The target is ribosomal protein L36 from Cyanophyceae: MNWYSQLTHLIMDFYREDPTELGALQPLQACKLSRRWGVLRVECPDRQTADRLAQVGDLLREPVAEMRLSQYINILVRGTLVASLPVHVPKLKT

The starting binder is a nanobody, numbered sequentially along its chain: QVQLVESGGGLVQVGGSLRLSCVVSGSVRYLYNIGWYRQAPGKRREMVADIYVFDTTNYAGSVKGRFTISRDNAKKTSYLQMNNVKPEDTGVYYCRLSLRRGYWGQGTQVTVSS

This is the structural model for those sequences.
Amino acid sequence: MNWYSQLTHLIMDFYREDPTELGALQPLQACKLSRRWGVLRVECPDRQTADRLAQVGDLLREPVAEMRLSQYINILVRGTLVASLPVHVPKLKT
Amino acid sequence: QVQLVESGGGLVQVGGSLRLSCVVSGSVRYLYNIGWYRQAPGKRREMVADIYVFDTTNYAGSVKGRFTISRDNAKKTSYLQMNNVKPEDTGVYYCRLSLRRGYWGQGTQVTVSS
Repeated sequence: MNWYSQLTHLIMDFYREDPTELGALQPLQACKLSRRWGVLRVECPDRQTADRLAQVGDLLREPVAEMRLSQYINILVRGTLVASLPVHVPKLKT
Repeated sequence: QVQLVESGGGLVQVGGSLRLSCVVSGSVRYLYNIGWYRQAPGKRREMVADIYVFDTTNYAGSVKGRFTISRDNAKKTSYLQMNNVKPEDTGVYYCRLSLRRGYWGQGTQVTVSS
């Protein structure tokens, strides 16, 4: 099983001890995640879901940066880009 | 709850080899970022090796070429292969699972003797 099929679980488990943040990210479970070419692609079923995720963009960026999953997060609806979030990785060693 | 238990420590001769294991238990699905740290008496705990989600590795300069970190996600276990050990490798070795918070094991003693 490759890591790409586990992307939603990786992000949600990051907040396993943070119920407020985990609740705010619940819409992510309705999305399909994939990664290629340094971009994490978040395909949402509708614009409302995409907008909710964009409003909590920092909650997506934190685990993606810490786990070095991608350099950008693109939120899409039916292939149309809604938001592109750059991921800043200020420290490479923990 | 997440628990980490190191094993495989002990006495090893200079130039010898030793393999440490870290078993992760509890409600953890994956070994996201996992690493090994060590602490000698009177010194600060230092990073030895890290392995990340996509299996990229990072090593302290003092162990490059001698130590190898690996993991087996099915067994929820990380390994540190220590080759060509030196007296300065003596210390307590800890594994750390890094999510938003860090989780530490209790450590395993490695003693390098001449």

Every structure and outcome here is a computational prediction, and none comes from an assay.

## Variant 1: positions 30 and 99

This variant combines Y to T at position 30, in CDR1, with L to I at position 99, in CDR3, and the predicted verdict is detrimental. In the starting design, the current lead, Y30 rests against target W3 and Q6 and hydrogen bonds to Q6, while L99 only grazes target D13, F14 and R16. Threonine may be too short to replace the ring, but the new pose is uncertain and neither substitution can be singled out.

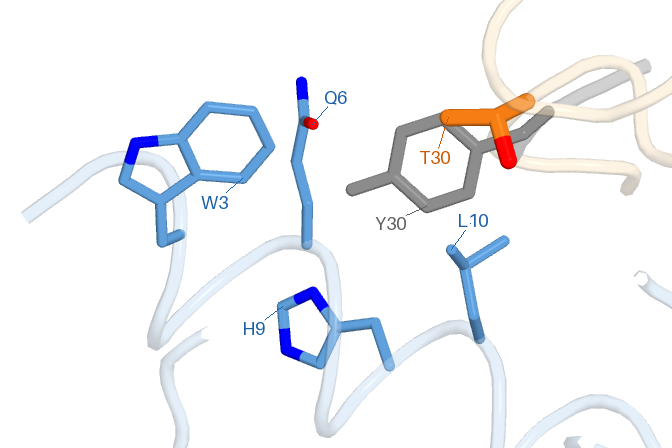
Y to T at position 30 near target W3, Q6, H9 and L10, with the old side chain gray, the new one orange and target residues blue. Only one of the repeated predictions is pictured each time, with dashes for its possible hydrogen bonds; a bond that most other predictions lack is treated as absent in the text.

## Variant 2: position 103

After Y to Q at position 103, in CDR3, predicted binding is worse than the current lead's. The tyrosine hydrogen bonds to target E17. Glutamine can also donate hydrogen bonds, yet it finds no lasting partner, perhaps because it lacks the ring's reach and rigidity. Binder R29 also loses hold of target H9, and binder R101 stops leaning on E17.

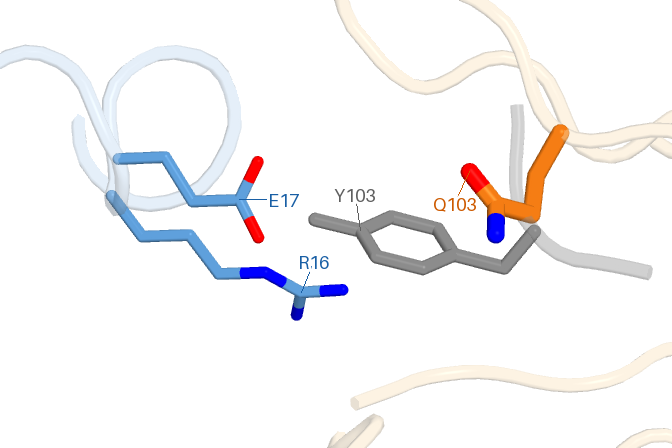
Y to Q at position 103, with target R16 and E17.

## Variant 3: position 31

With L to I at position 31, in CDR1, predicted affinity stays level, and the current lead is kept. Neither side chain makes steady contact with the target. The same R29 and R101 contacts disappear as in variant 2, which suggests that the missing Y103 hydrogen bond was the costlier loss there.

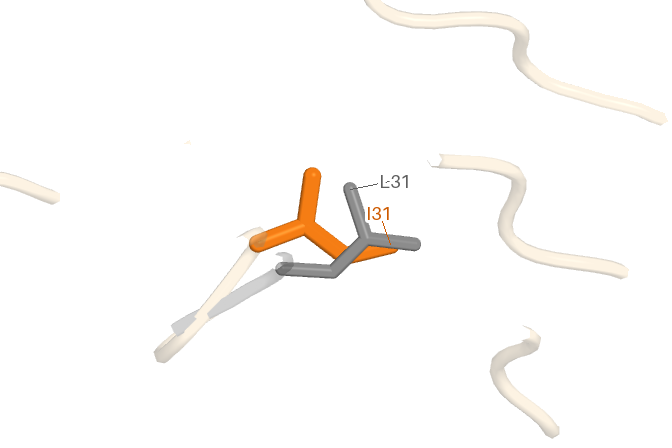
L to I at position 31, with no target residue close enough to draw.

## Variant 4: positions 33 and 52

Pairing N to D at position 33, in CDR1, with Y to T at position 52, in CDR2, places the predicted binding below the current lead's. N33 hydrogen bonds to the backbone of target E66, and Y52 lies against target R68. The variant has no reliable pose. A negative charge near a glutamate could hurt, and so could the loss of a broad ring.

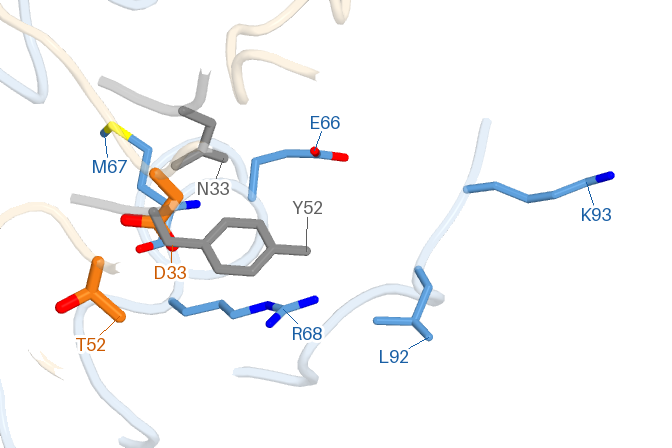
N to D at position 33 and Y to T at position 52, with target E66, M67, R68, L92 and K93.

## Variant 5: positions 32 and 103

Y to I at position 32, in CDR1, plus Y to G at position 103 is flagged as a predicted affinity loss. Y32 does two jobs, sitting against target L10, D13 and M67 while hydrogen bonding to D13. Neither new side chain can form a hydrogen bond, so the links to target D13 and E17 are both presumably gone, though the modelled pose is too uncertain to tell.

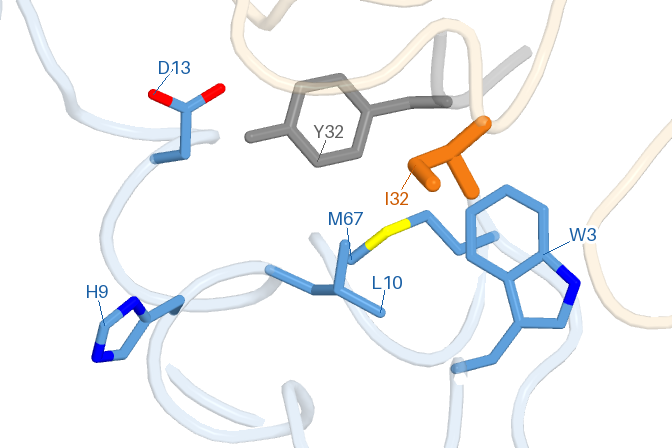
Y to I at position 32, with target W3, H9, L10, D13 and M67.

## Variant 6: positions 32 and 53

With Y to N at position 32 and V to E at position 53, in CDR2, the nanobody is expected to be a looser partner than the current lead. V53 nestles among target W3, M67 and L69, and its backbone hydrogen bonds to W3. Glutamate would bring charge into that greasy patch, while asparagine gives up the ring at 32. Either could explain the result, and no dependable pose emerges.

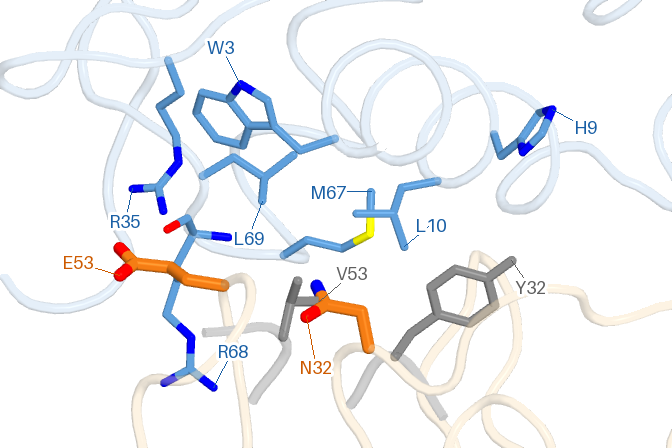
V to E at position 53 and Y to N at position 32, with target W3, H9, L10, R35, M67, R68 and L69.

## Variant 7: positions 96 and 103

For R to S at position 96 with Y to K at position 103, both in CDR3, the predicted verdict is strongly detrimental. R96 has no steady target contact, though it might support the loop. Lysine looks like a natural partner for target E17, but the complex loses its well-defined pose. The contacts do not explain the size of the drop.

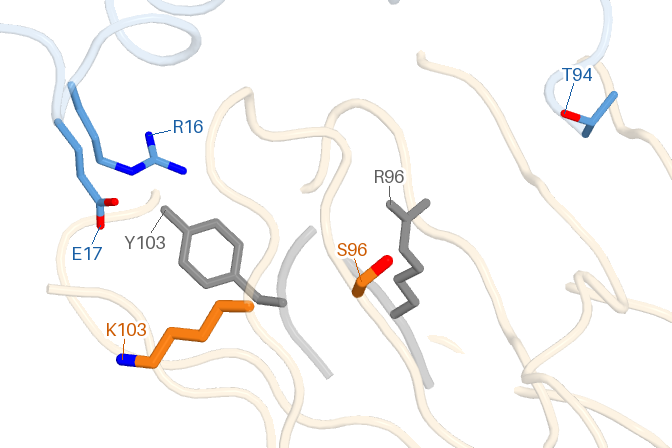
Y to K at position 103 and R to S at position 96, with target R16, E17 and T94.

## Variant 8: position 100

After R to I at position 100, in CDR3, predicted binding is far worse than the current lead's. The arginine lies against target F14, Y15 and D18 and forms salt bridges with target D18, E21 and E62. Isoleucine offers this acidic cluster no countercharge, which probably explains why the variant has no convincing pose.

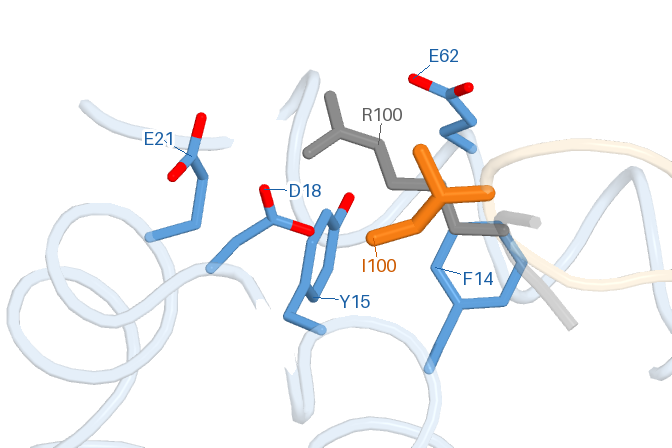
R to I at position 100, with target F14, Y15, D18, E21 and E62.

## Variant 9: positions 27 and 102

With S to W at position 27, in CDR1, and G to S at position 102, in CDR3, predicted affinity rises sharply. S27 hydrogen bonds to target R16, whereas the tryptophan spreads across target R16 and E17. Long charged side chains have nonpolar stems that can make a good bed for a ring. Binder R29 also trades its hydrogen bond to target H9 for a salt bridge with target D13.

Position 102 makes no steady contact either way, so W27 is the likelier contributor, but serine could be shaping the loop. Both substitutions carry forward in the new lead.

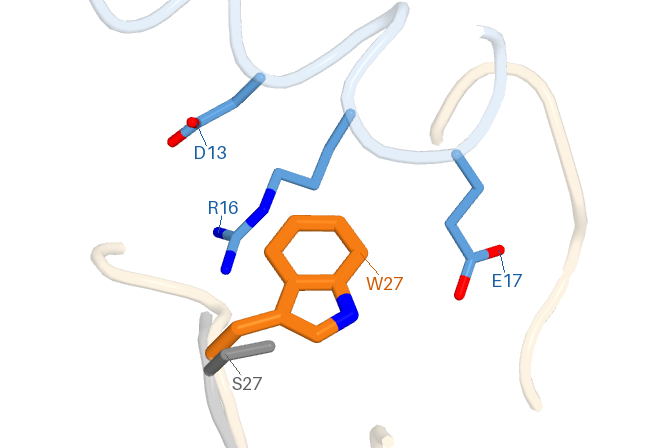
S to W at position 27, with target D13, R16 and E17.

## Variant 10: position 52

The prediction for Y to W at position 52 places it above the current lead. In that lead, the tyrosine touches target R68 and L92. Tryptophan keeps R68 and exchanges L92 for target M67, plausibly because its larger face can cover the arginine and methionine together. W52 carries forward.

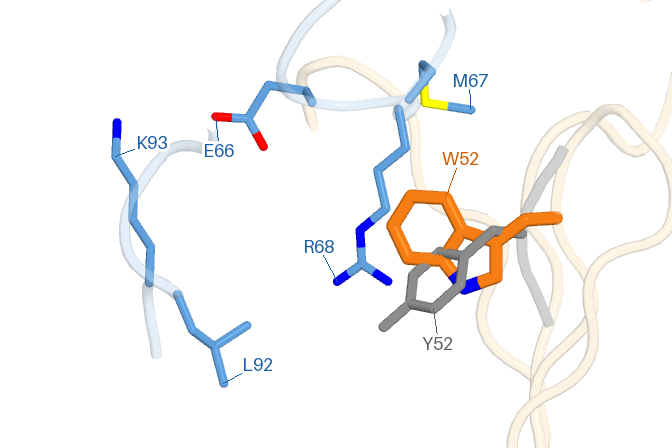
Y to W at position 52, with target E66, M67, R68, L92 and K93.

## Variant 11: position 99

L to P at position 99 is flagged as a large predicted affinity loss. Leucine only brushes target D13 and F14, while proline presses against target F14, E66 and M67, so local contact actually grows. However, binder W27 pulls away from target D13 and E17, and binder R100 stops resting on target D18. Proline's constrained backbone may distort CDR3 just beside that key arginine.

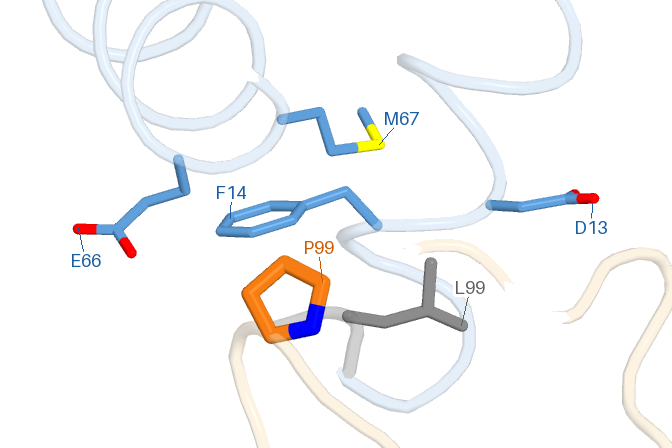
L to P at position 99, with target D13, F14, E66 and M67.

## Variant 12: position 100

With R to F at position 100, the nanobody is expected to be a much looser partner than the current lead. A ring might seem suited to target F14 and Y15, but it cannot replace the salt bridges to target D18, E21 and E62. As with isoleucine, no trustworthy pose remains, suggesting that this site needs charge as well as bulk.

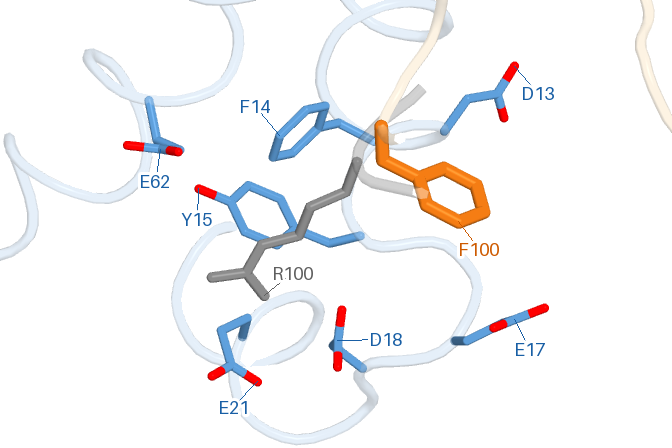
R to F at position 100, with target D13, F14, Y15, E17, D18, E21 and E62.

## Variant 13: position 101

For R to F at position 101, in CDR3, the predicted verdict is detrimental. The arginine forms salt bridges with target E17 and D18, while phenylalanine merely sits against D18. Losing the charge pairing is the likely cost, though it is a smaller one than at position 100.

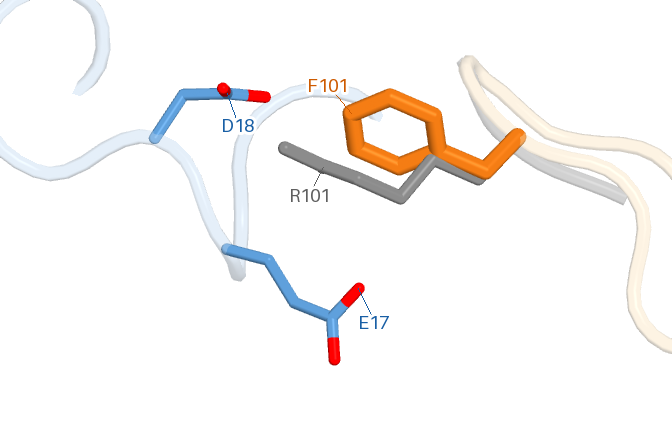
R to F at position 101, with target E17 and D18.

## Variant 14: position 52

After W to L at position 52, predicted binding is worse than the current lead's. Tryptophan covers target M67 and R68, but leucine makes no consistent contact, and binder framework residue N73 also loses touch with target M1. With tyrosine in contact and tryptophan better still, this site appears to reward a broad ring over hydrophobicity alone.

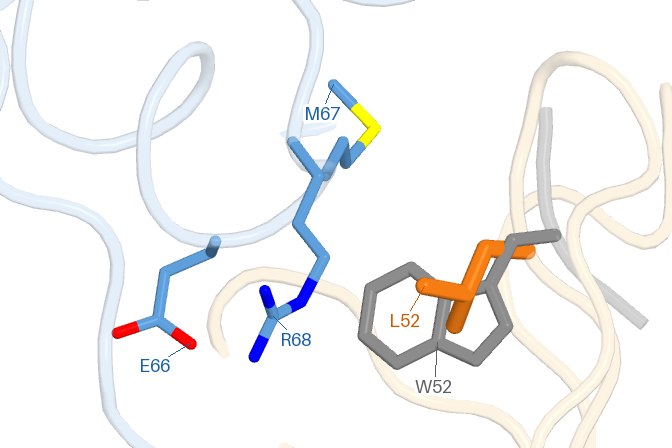
W to L at position 52, with target E66, M67 and R68.

## Variant 15: positions 32 and 101

With Y to H at position 32 and R to N at position 101, predicted affinity falls relative to the current lead. Y32 touches target W3, L10 and D13. Histidine keeps L10 and picks up target M67, but drops the hydrogen bond to D13. Asparagine gives up the salt bridges to target E17 and D18 and only skims E17. A new hydrogen bond from binder W27 to E17 apparently does not compensate, and the cost cannot be divided between the substitutions.

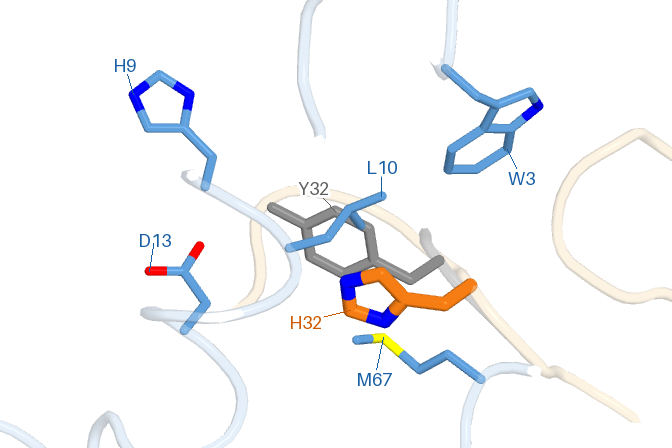
Y to H at position 32, with target W3, H9, L10, D13 and M67.

## Variant 16: position 33

The prediction for N to R at position 33 places it above the current lead, and R33 is kept. By now the asparagine hardly reaches target M67, whereas arginine's long stem lies against it. Binder R29 gains a backbone hydrogen bond to target D13, and binder L99 settles against target F14. Positive charge may suit nearby target E66, but no salt bridge appears, so better packing is the more direct reading.

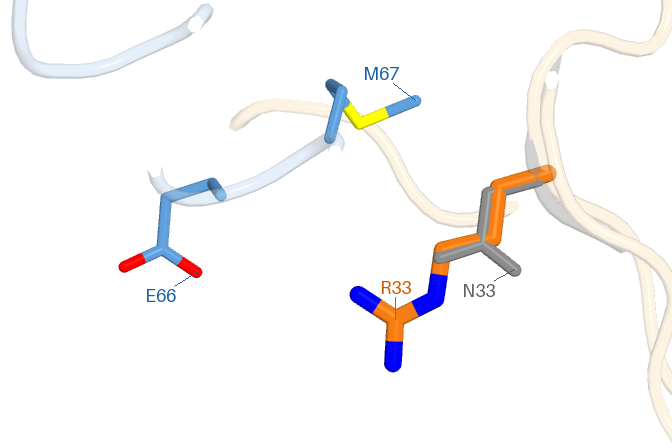
N to R at position 33, with target E66 and M67.

## The resulting design

The best design overall is variant 16: QVQLVESGGGLVQVGGSLRLSCVVSGWVRYLYRIGWYRQAPGKRREMVADIWVFDTTNYAGSVKGRFTISRDNAKKTSYLQMNNVKPEDTGVYYCRLSLRRSYWGQGTQVTVSS

It carries S to W at position 27, N to R at position 33, Y to W at position 52 and G to S at position 102. Its interface is confidently modelled, and its predicted binding is far better than the starting design's.

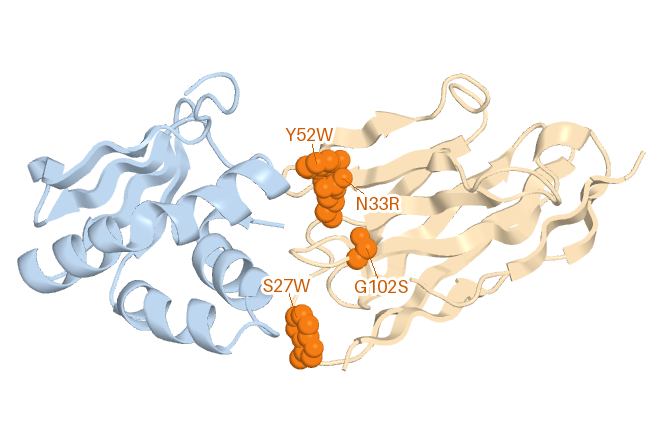
The whole final complex, with the target pale blue, the binder pale orange and the side chains that differ from the start as orange spheres.

## What this target wants

The predictions favor positive charge in CDR3 facing the target's acidic residues. Binder R100 matters most, pairing with target D18, E21 and E62, while binder R101 engages target E17 and D18. Tyrosine at binder position 103 adds a hydrogen bond to E17.

They also favor broad or long side chains that cover the target's surface: tryptophan at binder position 52 over target M67 and R68, arginine at 33 against M67, and probably tryptophan at 27 across target D13, R16 and E17. Binder V53 and F54 supply nonpolar contact with target W3 and L69. The binder's tyrosines at 30 and 32 look worth keeping, although they and V53 were only changed alongside other positions.

The predictions argue against hydrophobic replacements for the arginines at 100 and 101, proline at 99, and giving up the rings at 52 or 103.